A nanobody against a Pseudonocardia CBS domain protein

The surface this nanobody covers, on a CBS domain containing protein from Pseudonocardia, is made mostly of loops, with short stretches of helix and strand. It mixes acidic side chains, exposed backbone and a few nonpolar residues. All structures and binding effects described here are predictions, and experiments might show something different.

Target sequence: MATTTERPAPDDPVRRILRAPVASIPAERSAREVAEELVADEVGAVLVDGSHGPVGIVSERDVVTALATGSDLDRLQAADLMSTELVWADPDDGIGDVARRMREANVRHMPVRGTSGAVAGIVSVRDVLDVLAAPAD

Starting nanobody: EVQLVESGGGLVQPGRSLTLSCAASGFTYPIDLMGWYRQAPGKQRELVAAIVNDGTIYADSVKGRFTISRDNAKNSIYLQMNSLRPEDTALYYCAARDRGNSIKNYWGQGTQVTVSS

A model of the two together, with the target as the first chain:
Amino acid sequence: MATTTERPAPDDPVRRILRAPVASIPAERSAREVAEELVADEVGAVLVDGSHGPVGIVSERDVVTALATGSDLDRLQAADLMSTELVWADPDDGIGDVARRMREANVRHMPVRGTSGAVAGIVSVRDVLDVLAAPAD
Amino acid sequence: EVQLVESGGGLVQPGRSLTLSCAASGFTYPIDLMGWYRQAPGKQRELVAAIVNDGTIYADSVKGRFTISRDNAKNSIYLQMNSLRPEDTALYYCAARDRGNSIKNYWGQGTQVTVSS
Repeated sequence: MATTTERPAPDDPVRRILRAPVASIPAERSAREVAEELVADEVGAVLVDGSHGPVGIVSERDVVTALATGSDLDRLQAADLMSTELVWADPDDGIGDVARRMREANVRHMPVRGTSGAVAGIVSVRDVLDVLAAPAD
Repeated sequence: EVQLVESGGGLVQPGRSLTLSCAASGFTYPIDLMGWYRQAPGKQRELVAAIVNDGTIYADSVKGRFTISRDNAKNSIYLQMNSLRPEDTALYYCAARDRGNSIKNYWGQGTQVTVSS
């Protein structure tokens, strides 16, 4: 039987590979401030704050897209960049199932539900790939 | 045809209140964001408040003074603006973003709010 010191397997729950605490930013902050938070946060995405939890997510790709389309990062706001369609995982979801859902929804990051409406963390496609690409026992 | 129709703007004295309304029609897909932006002369349009799915957001400059609300029966949102200040003077736009084929906002024509003696 695997111990808690063994490398996670694809059937293990996603809570084993989530990253916490979750970076977040107020919706009115500039895209430049979002970029600064992304640099500080190695996950590659930040959540956008609402009154009762996150209302959106901004990824590195979103900032790059804004730059490529000529947006002024000092004036564009997090609310303008964010995707409002959050794709959530539950902590007990299997890592392999999370990978499938990331592929199907075309997302690289999924927030993970915590207790009492909190956010437990965030999981990235890189974290999932580290598990899936590991040698099998 | 998607339409967003604002109303409720006007001229008021500092410290007074206004309520803005926005009625949405013609959307085929569920609306994920519906809210208010404002643009003062010579400035960029900026977020004021929005309802995003089941959540809300407010710009720091209006927290505690403005309240956004929704009437699902009328497919409408409202912005209660209390303790108005001269710097709240702007053209206020209703914005909506649906789940369909666009991340871009739909915009109303705007309603003018002027806070002046």

Numbering runs sequentially along each chain and follows no antibody scheme. At the start, the binder's CDR1 meets target T84, CDR2 covers target A27, S51, V55, M82 and T84, and CDR3 reaches the backbone of target A79 and M82. In the framework, Y37 hydrogen bonds to target D80, while Q44 and L47 rest against target R75 and A27. Each mutant is made from the parent, the best binder so far, and compared with it.

R99Y replaces a CDR3 arginine that only grazes target E85. When it is introduced into the parent, predicted binding is greatly weakened. No reliable binding mode emerges, perhaps because a positive charge near the glutamate is lost.

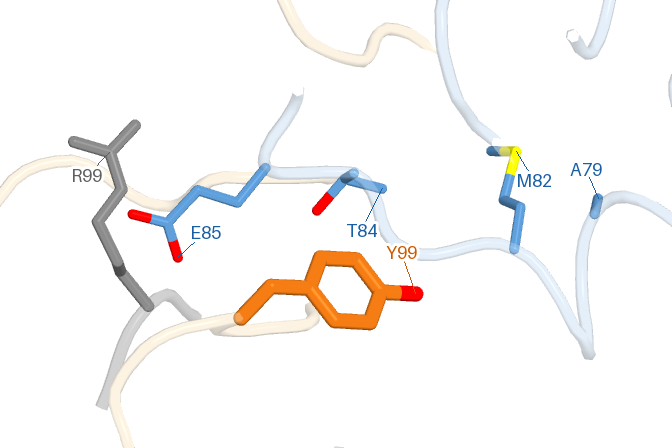
R99Y overlaid on the parent's pose near target T84 and E85, with the old side chain gray, the new one orange and target residues blue. These views use one predicted model apiece and draw its polar contacts as dashes; the text goes by what most predictions agree on, which may be fewer bonds.

G55S/Y58S/R97K/R99S alters R97, which hydrogen bonds to the backbone of target A79 and M82, and three residues that skim target V55, E28, S51 and E85. The set hurts predicted binding. The nanobody's placement becomes uncertain, and no single mutation can be blamed.

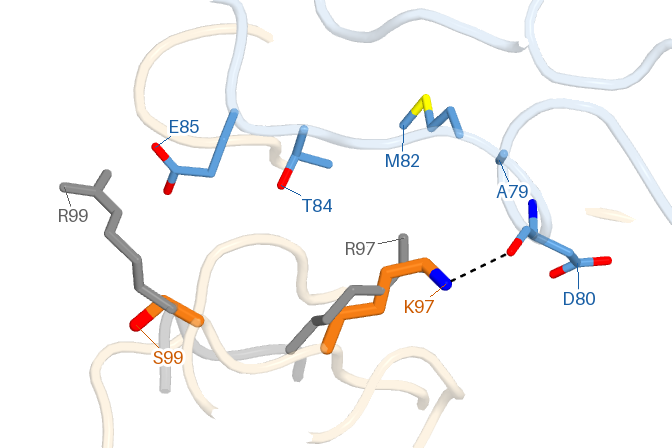
R97K and R99S near target A79, D80, M82 and E85.

I57T changes a CDR2 isoleucine lying against target A27 and V55. In this mutant, the modelled hold on the target is much weaker. No dependable pose is found; a hydroxyl probably suits this nonpolar patch poorly.

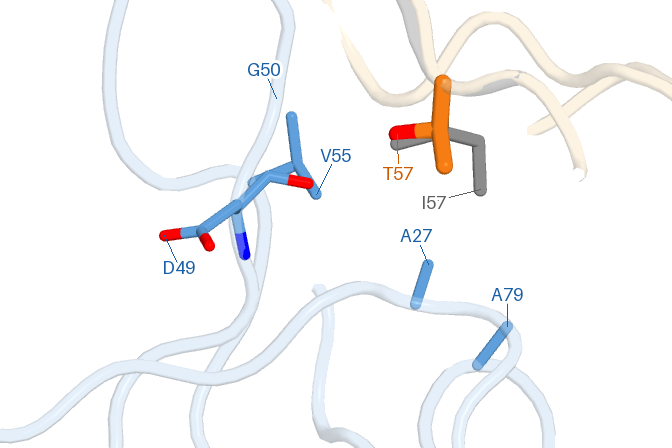
I57T overlaid on the parent's pose near target A27 and V55.

R97G removes the side chain that bonds to the backbone of target A79 and M82. It gives a predicted affinity that is severely compromised. The complex is no longer well defined, suggesting that the arginine is an anchor.

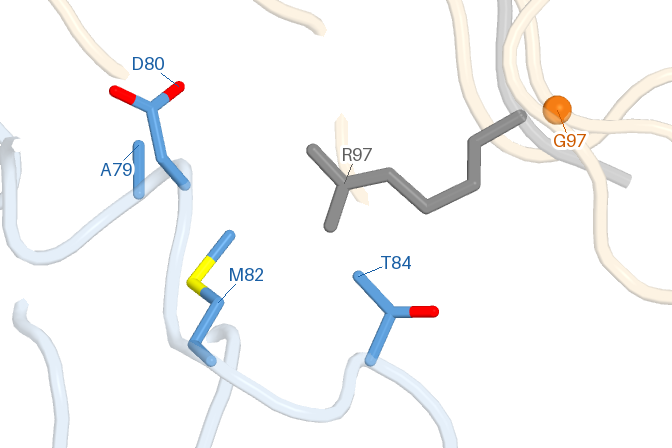
R97G overlaid on the parent's pose near target A79, D80 and M82.

V52Y/T56K/I57V changes three CDR2 contacts: V52 with target V55, M82 and T84, T56 with target S51, and I57 with target A27 and V55. Once these are in the sequence, expected affinity is far lower. The pose is unresolved; crowding by tyrosine is one possible cause among several.

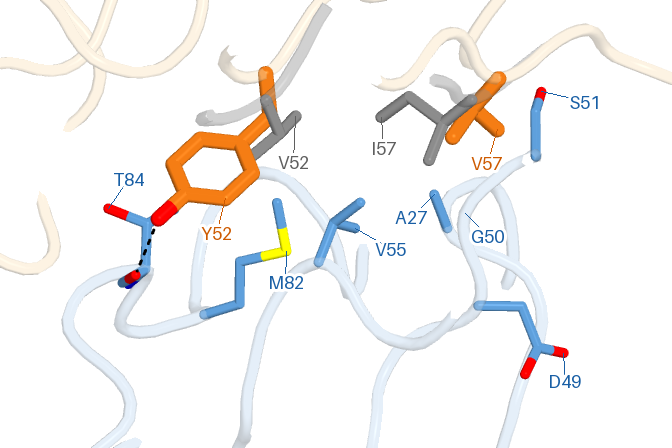
V52Y and I57V near target A27, V55, M82 and T84.

V52T exchanges a methyl for a hydroxyl on the valine touching target V55, M82 and T84. Predicted binding is left essentially unchanged, and the parent stays. Of those partners, T52 keeps only T84. Binder D32 and N53 lose their hydrogen bonds to target T84, while binder D54 gains a possibly compensating contact with target L86.

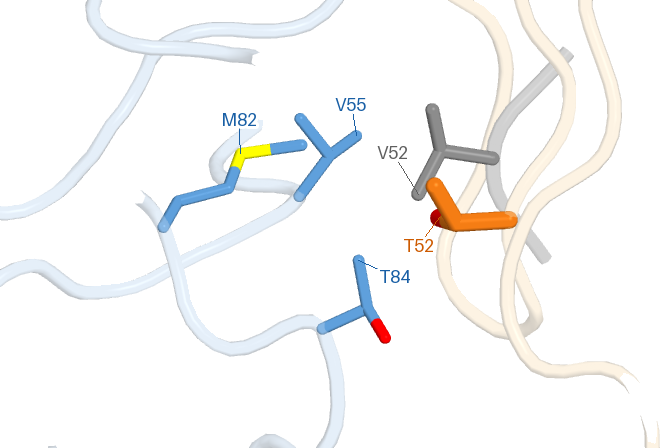
V52T near target V55, M82 and T84.

R97H puts histidine in place of the arginine bonded to target A79 and M82. It badly hurts computed binding. No clear pose remains, plausibly because histidine is shorter and mostly uncharged.

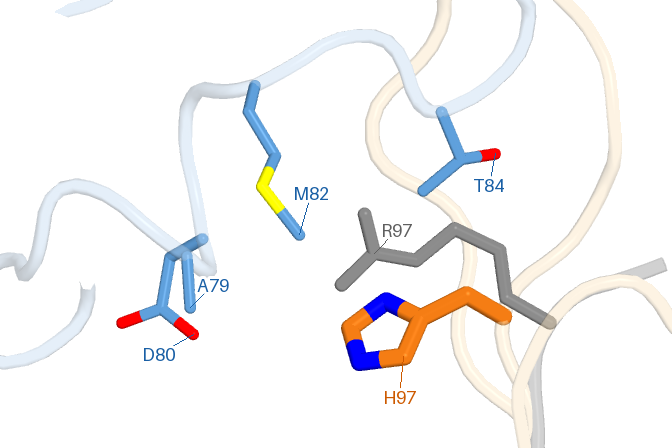
R97H overlaid on the parent's pose near target A79, D80 and M82.

D32E/G55S/Y58M/R97Y replaces that arginine again, along with D32, which hydrogen bonds to target T84, and two residues lightly touching target V55, E28 and S51. The predicted hold is much weaker. The nanobody cannot be placed reliably, and losing R97 may be explanation enough.

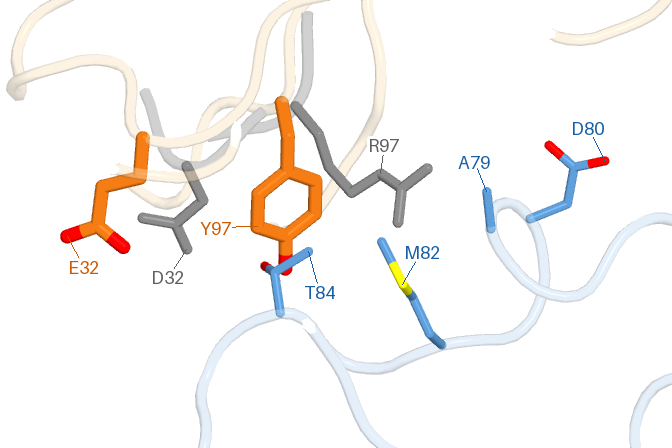
R97Y and D32E overlaid on the parent's pose near target A79, M82 and T84.

D32M/I57H/A59R/R97I changes the hydrogen bonding residues D32 and R97, the isoleucine on target A27 and V55, and an alanine beside target E28. Modelled affinity is severely compromised. No convincing complex forms, probably because several contacts are disturbed together.

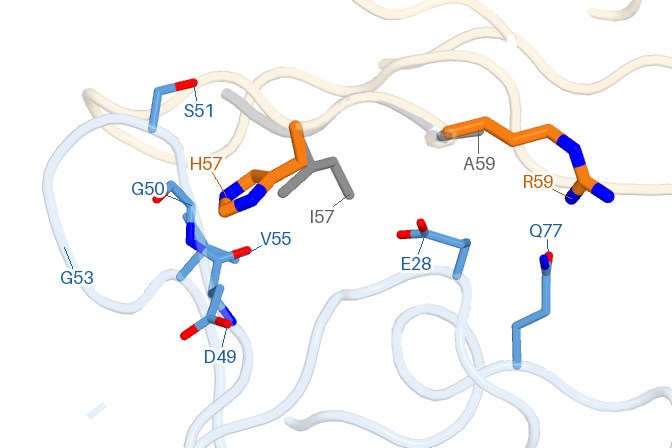
I57H and A59R overlaid on the parent's pose near target E28, D49 and V55.

R99K substitutes lysine for the arginine that grazes target E85. With it in the sequence, predicted affinity is higher, and this mutant becomes the parent. K99 forms a salt bridge with E85, so lysine apparently positions the same charge better.

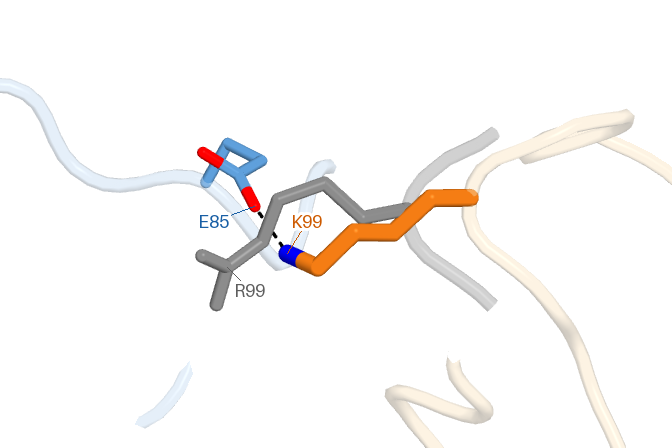
R99K beside target E85.

V52K/G55F/T56L/A59Y changes the valine on target V55, M82 and T84, the threonine bonded to target S51, and two small residues brushing target V55 and E28. Predicted binding is greatly weakened. No pose is secure, and four larger side chains may simply not fit.

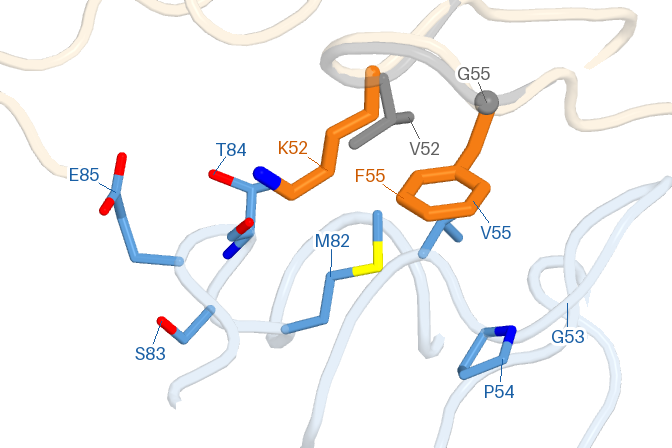
V52K and G55F overlaid on the parent's pose near target P54, V55, M82 and T84.

D32I/V52T/D54G/I103K alters D32 and V52, both touching target T84, and two residues with no lasting target contact. The combination helps predicted binding and becomes the parent. K103 forms a salt bridge with target D62, hydrogen bonds to the backbone of target L81, and lies along target L81, M82 and S83. I32 leans on target E85, T52 keeps target T84, and G54 skims target P54 and V55. Binder R97 gains a salt bridge with target D80, although positions 32 and 53 lose their hydrogen bonds to target T84. The new lysine is a plausible source of the gain, but it is not tested alone.

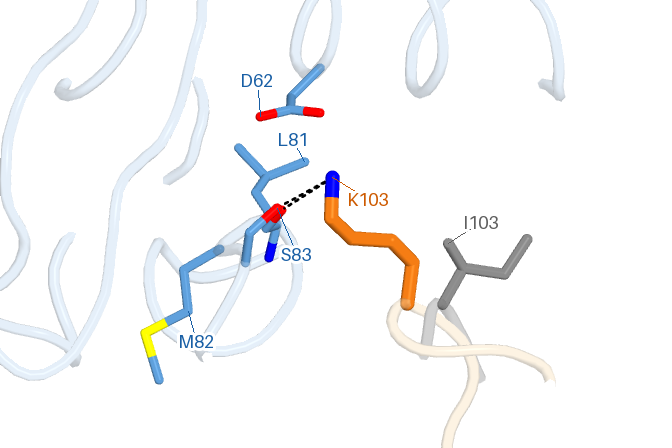
I103K near target D62, L81, M82 and S83.

K99N replaces the lysine paired with target E85. In this mutant, the computed hold is much weaker. The binding mode is uncertain, consistent with a short, neutral amide being unable to replace the salt bridge.

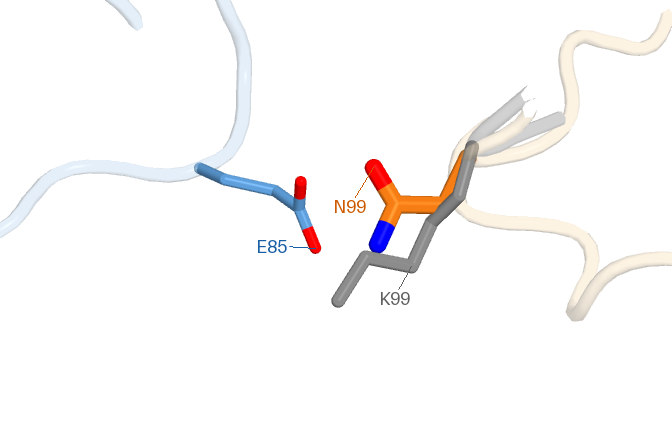
K99N overlaid on the parent's pose beside target E85.

R97H now replaces an arginine that bonds to the backbone of target A79 and pairs with target D80. Predicted affinity is severely compromised. Again no firm pose appears, so the added lysines seem unable to stand in for this anchor.

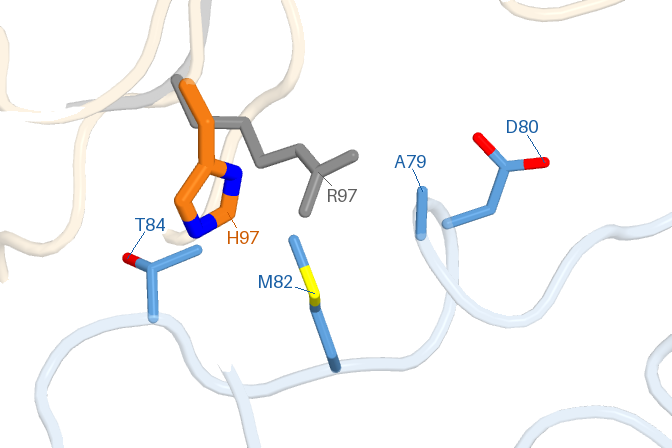
R97H overlaid on the parent's pose near target A79 and D80.

I32H/L33N/T52N/K99V changes two residues on target E85, the threonine on target T84, and a leucine just reaching target M82 and T84. Expected affinity is far lower. The placement is unresolved; losing the charge of K99 probably contributes, though the other mutations may too.

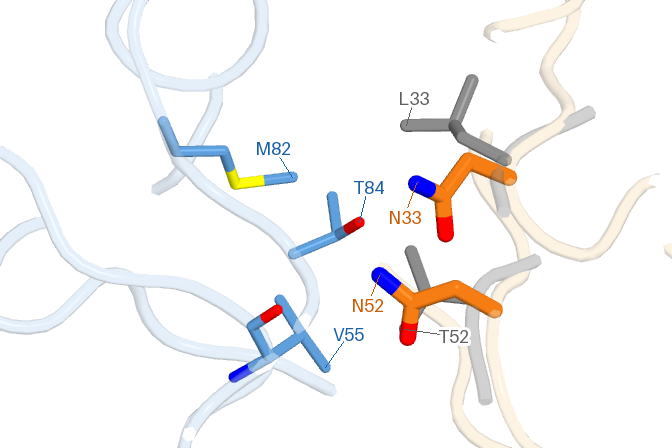
T52N and L33N overlaid on the parent's pose near target V55, M82 and T84.

I32F/L33F/A59G/R97I alters the isoleucine on target E85, light contacts with target M82, T84 and E28, and the arginine on target A79 and D80. Predicted binding is greatly weakened. The nanobody sits differently, with F32 against target A66, L76 and L81, F33 on target T69, and I97 on target T65. These nonpolar contacts appear to be a poor substitute for the original interface.

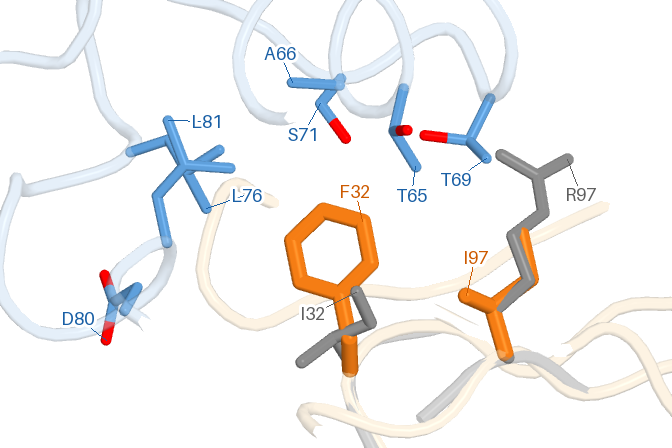
I32F and R97I near target T65, A66, L76 and L81, with the parent overlaid on the mutant's pose.

I57A/G100A/S102P changes the isoleucine on target A27 and V55, a glycine without steady contact, and a serine grazing target M82. The set helps predicted binding and becomes the parent. A57 only skims its surroundings, and neither A100 nor P102 holds a target contact. Binder L47 gains packing against target E28 and A79, while K103 loses its contact with target M82. Alanine may let the framework settle closer, or A100 and P102 may stiffen CDR3; the contacts do not decide between these.

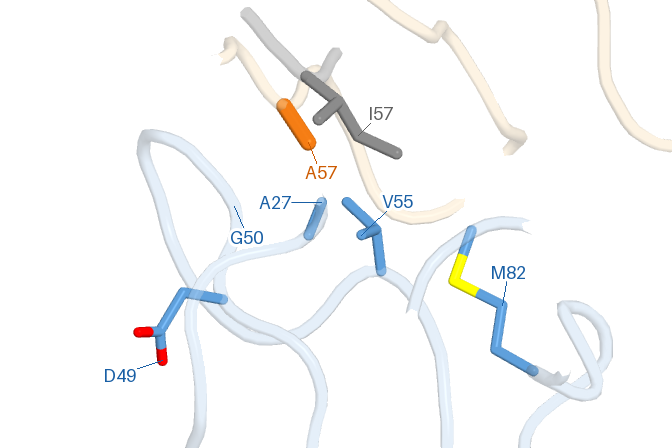
I57A near target A27, D49, G50 and V55.

This last mutant is the best design overall and is predicted to bind far better than the start, with a confidently modelled interface. It carries D32I/V52T/D54G/I57A/R99K/G100A/S102P/I103K.

Final nanobody: EVQLVESGGGLVQPGRSLTLSCAASGFTYPIILMGWYRQAPGKQRELVAAITNGGTAYADSVKGRFTISRDNAKNSIYLQMNSLRPEDTALYYCAARDKANPKKNYWGQGTQVTVSS

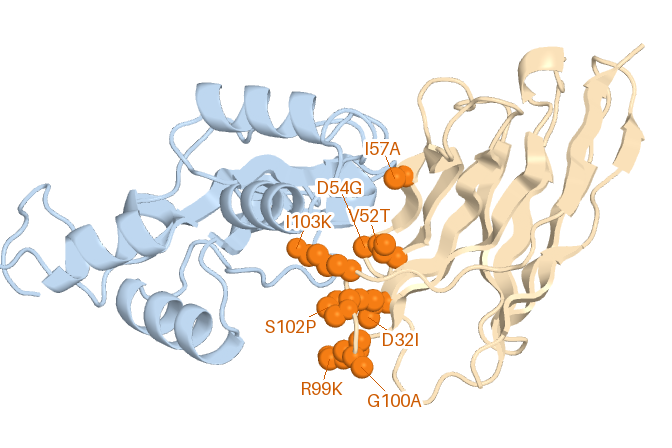
The final complex, with the target pale blue, the binder pale orange and side chains that differ from the start as orange spheres.

The predictions favor a binder whose CDR3 answers the target's acidic residues with long, positive side chains: arginine at 97 for target D80 and the A79 backbone, lysine at 99 for target E85 and, on less direct evidence, lysine at 103 for target D62. Around these, the best design retains Y37 on target D80, Q44 on target R75, L47 on target A27, and the hydrogen bonds from T56 to target S51. Binder position 52 accepts a compact valine or threonine, and position 57 appears to prefer a nonpolar residue, which can be as small as alanine in the final combination. The predictions argue against replacing R97, removing the charge at 99 or placing threonine at 57. Bulky substitutions in CDR2 also look unfavorable, although they are seen only in combination.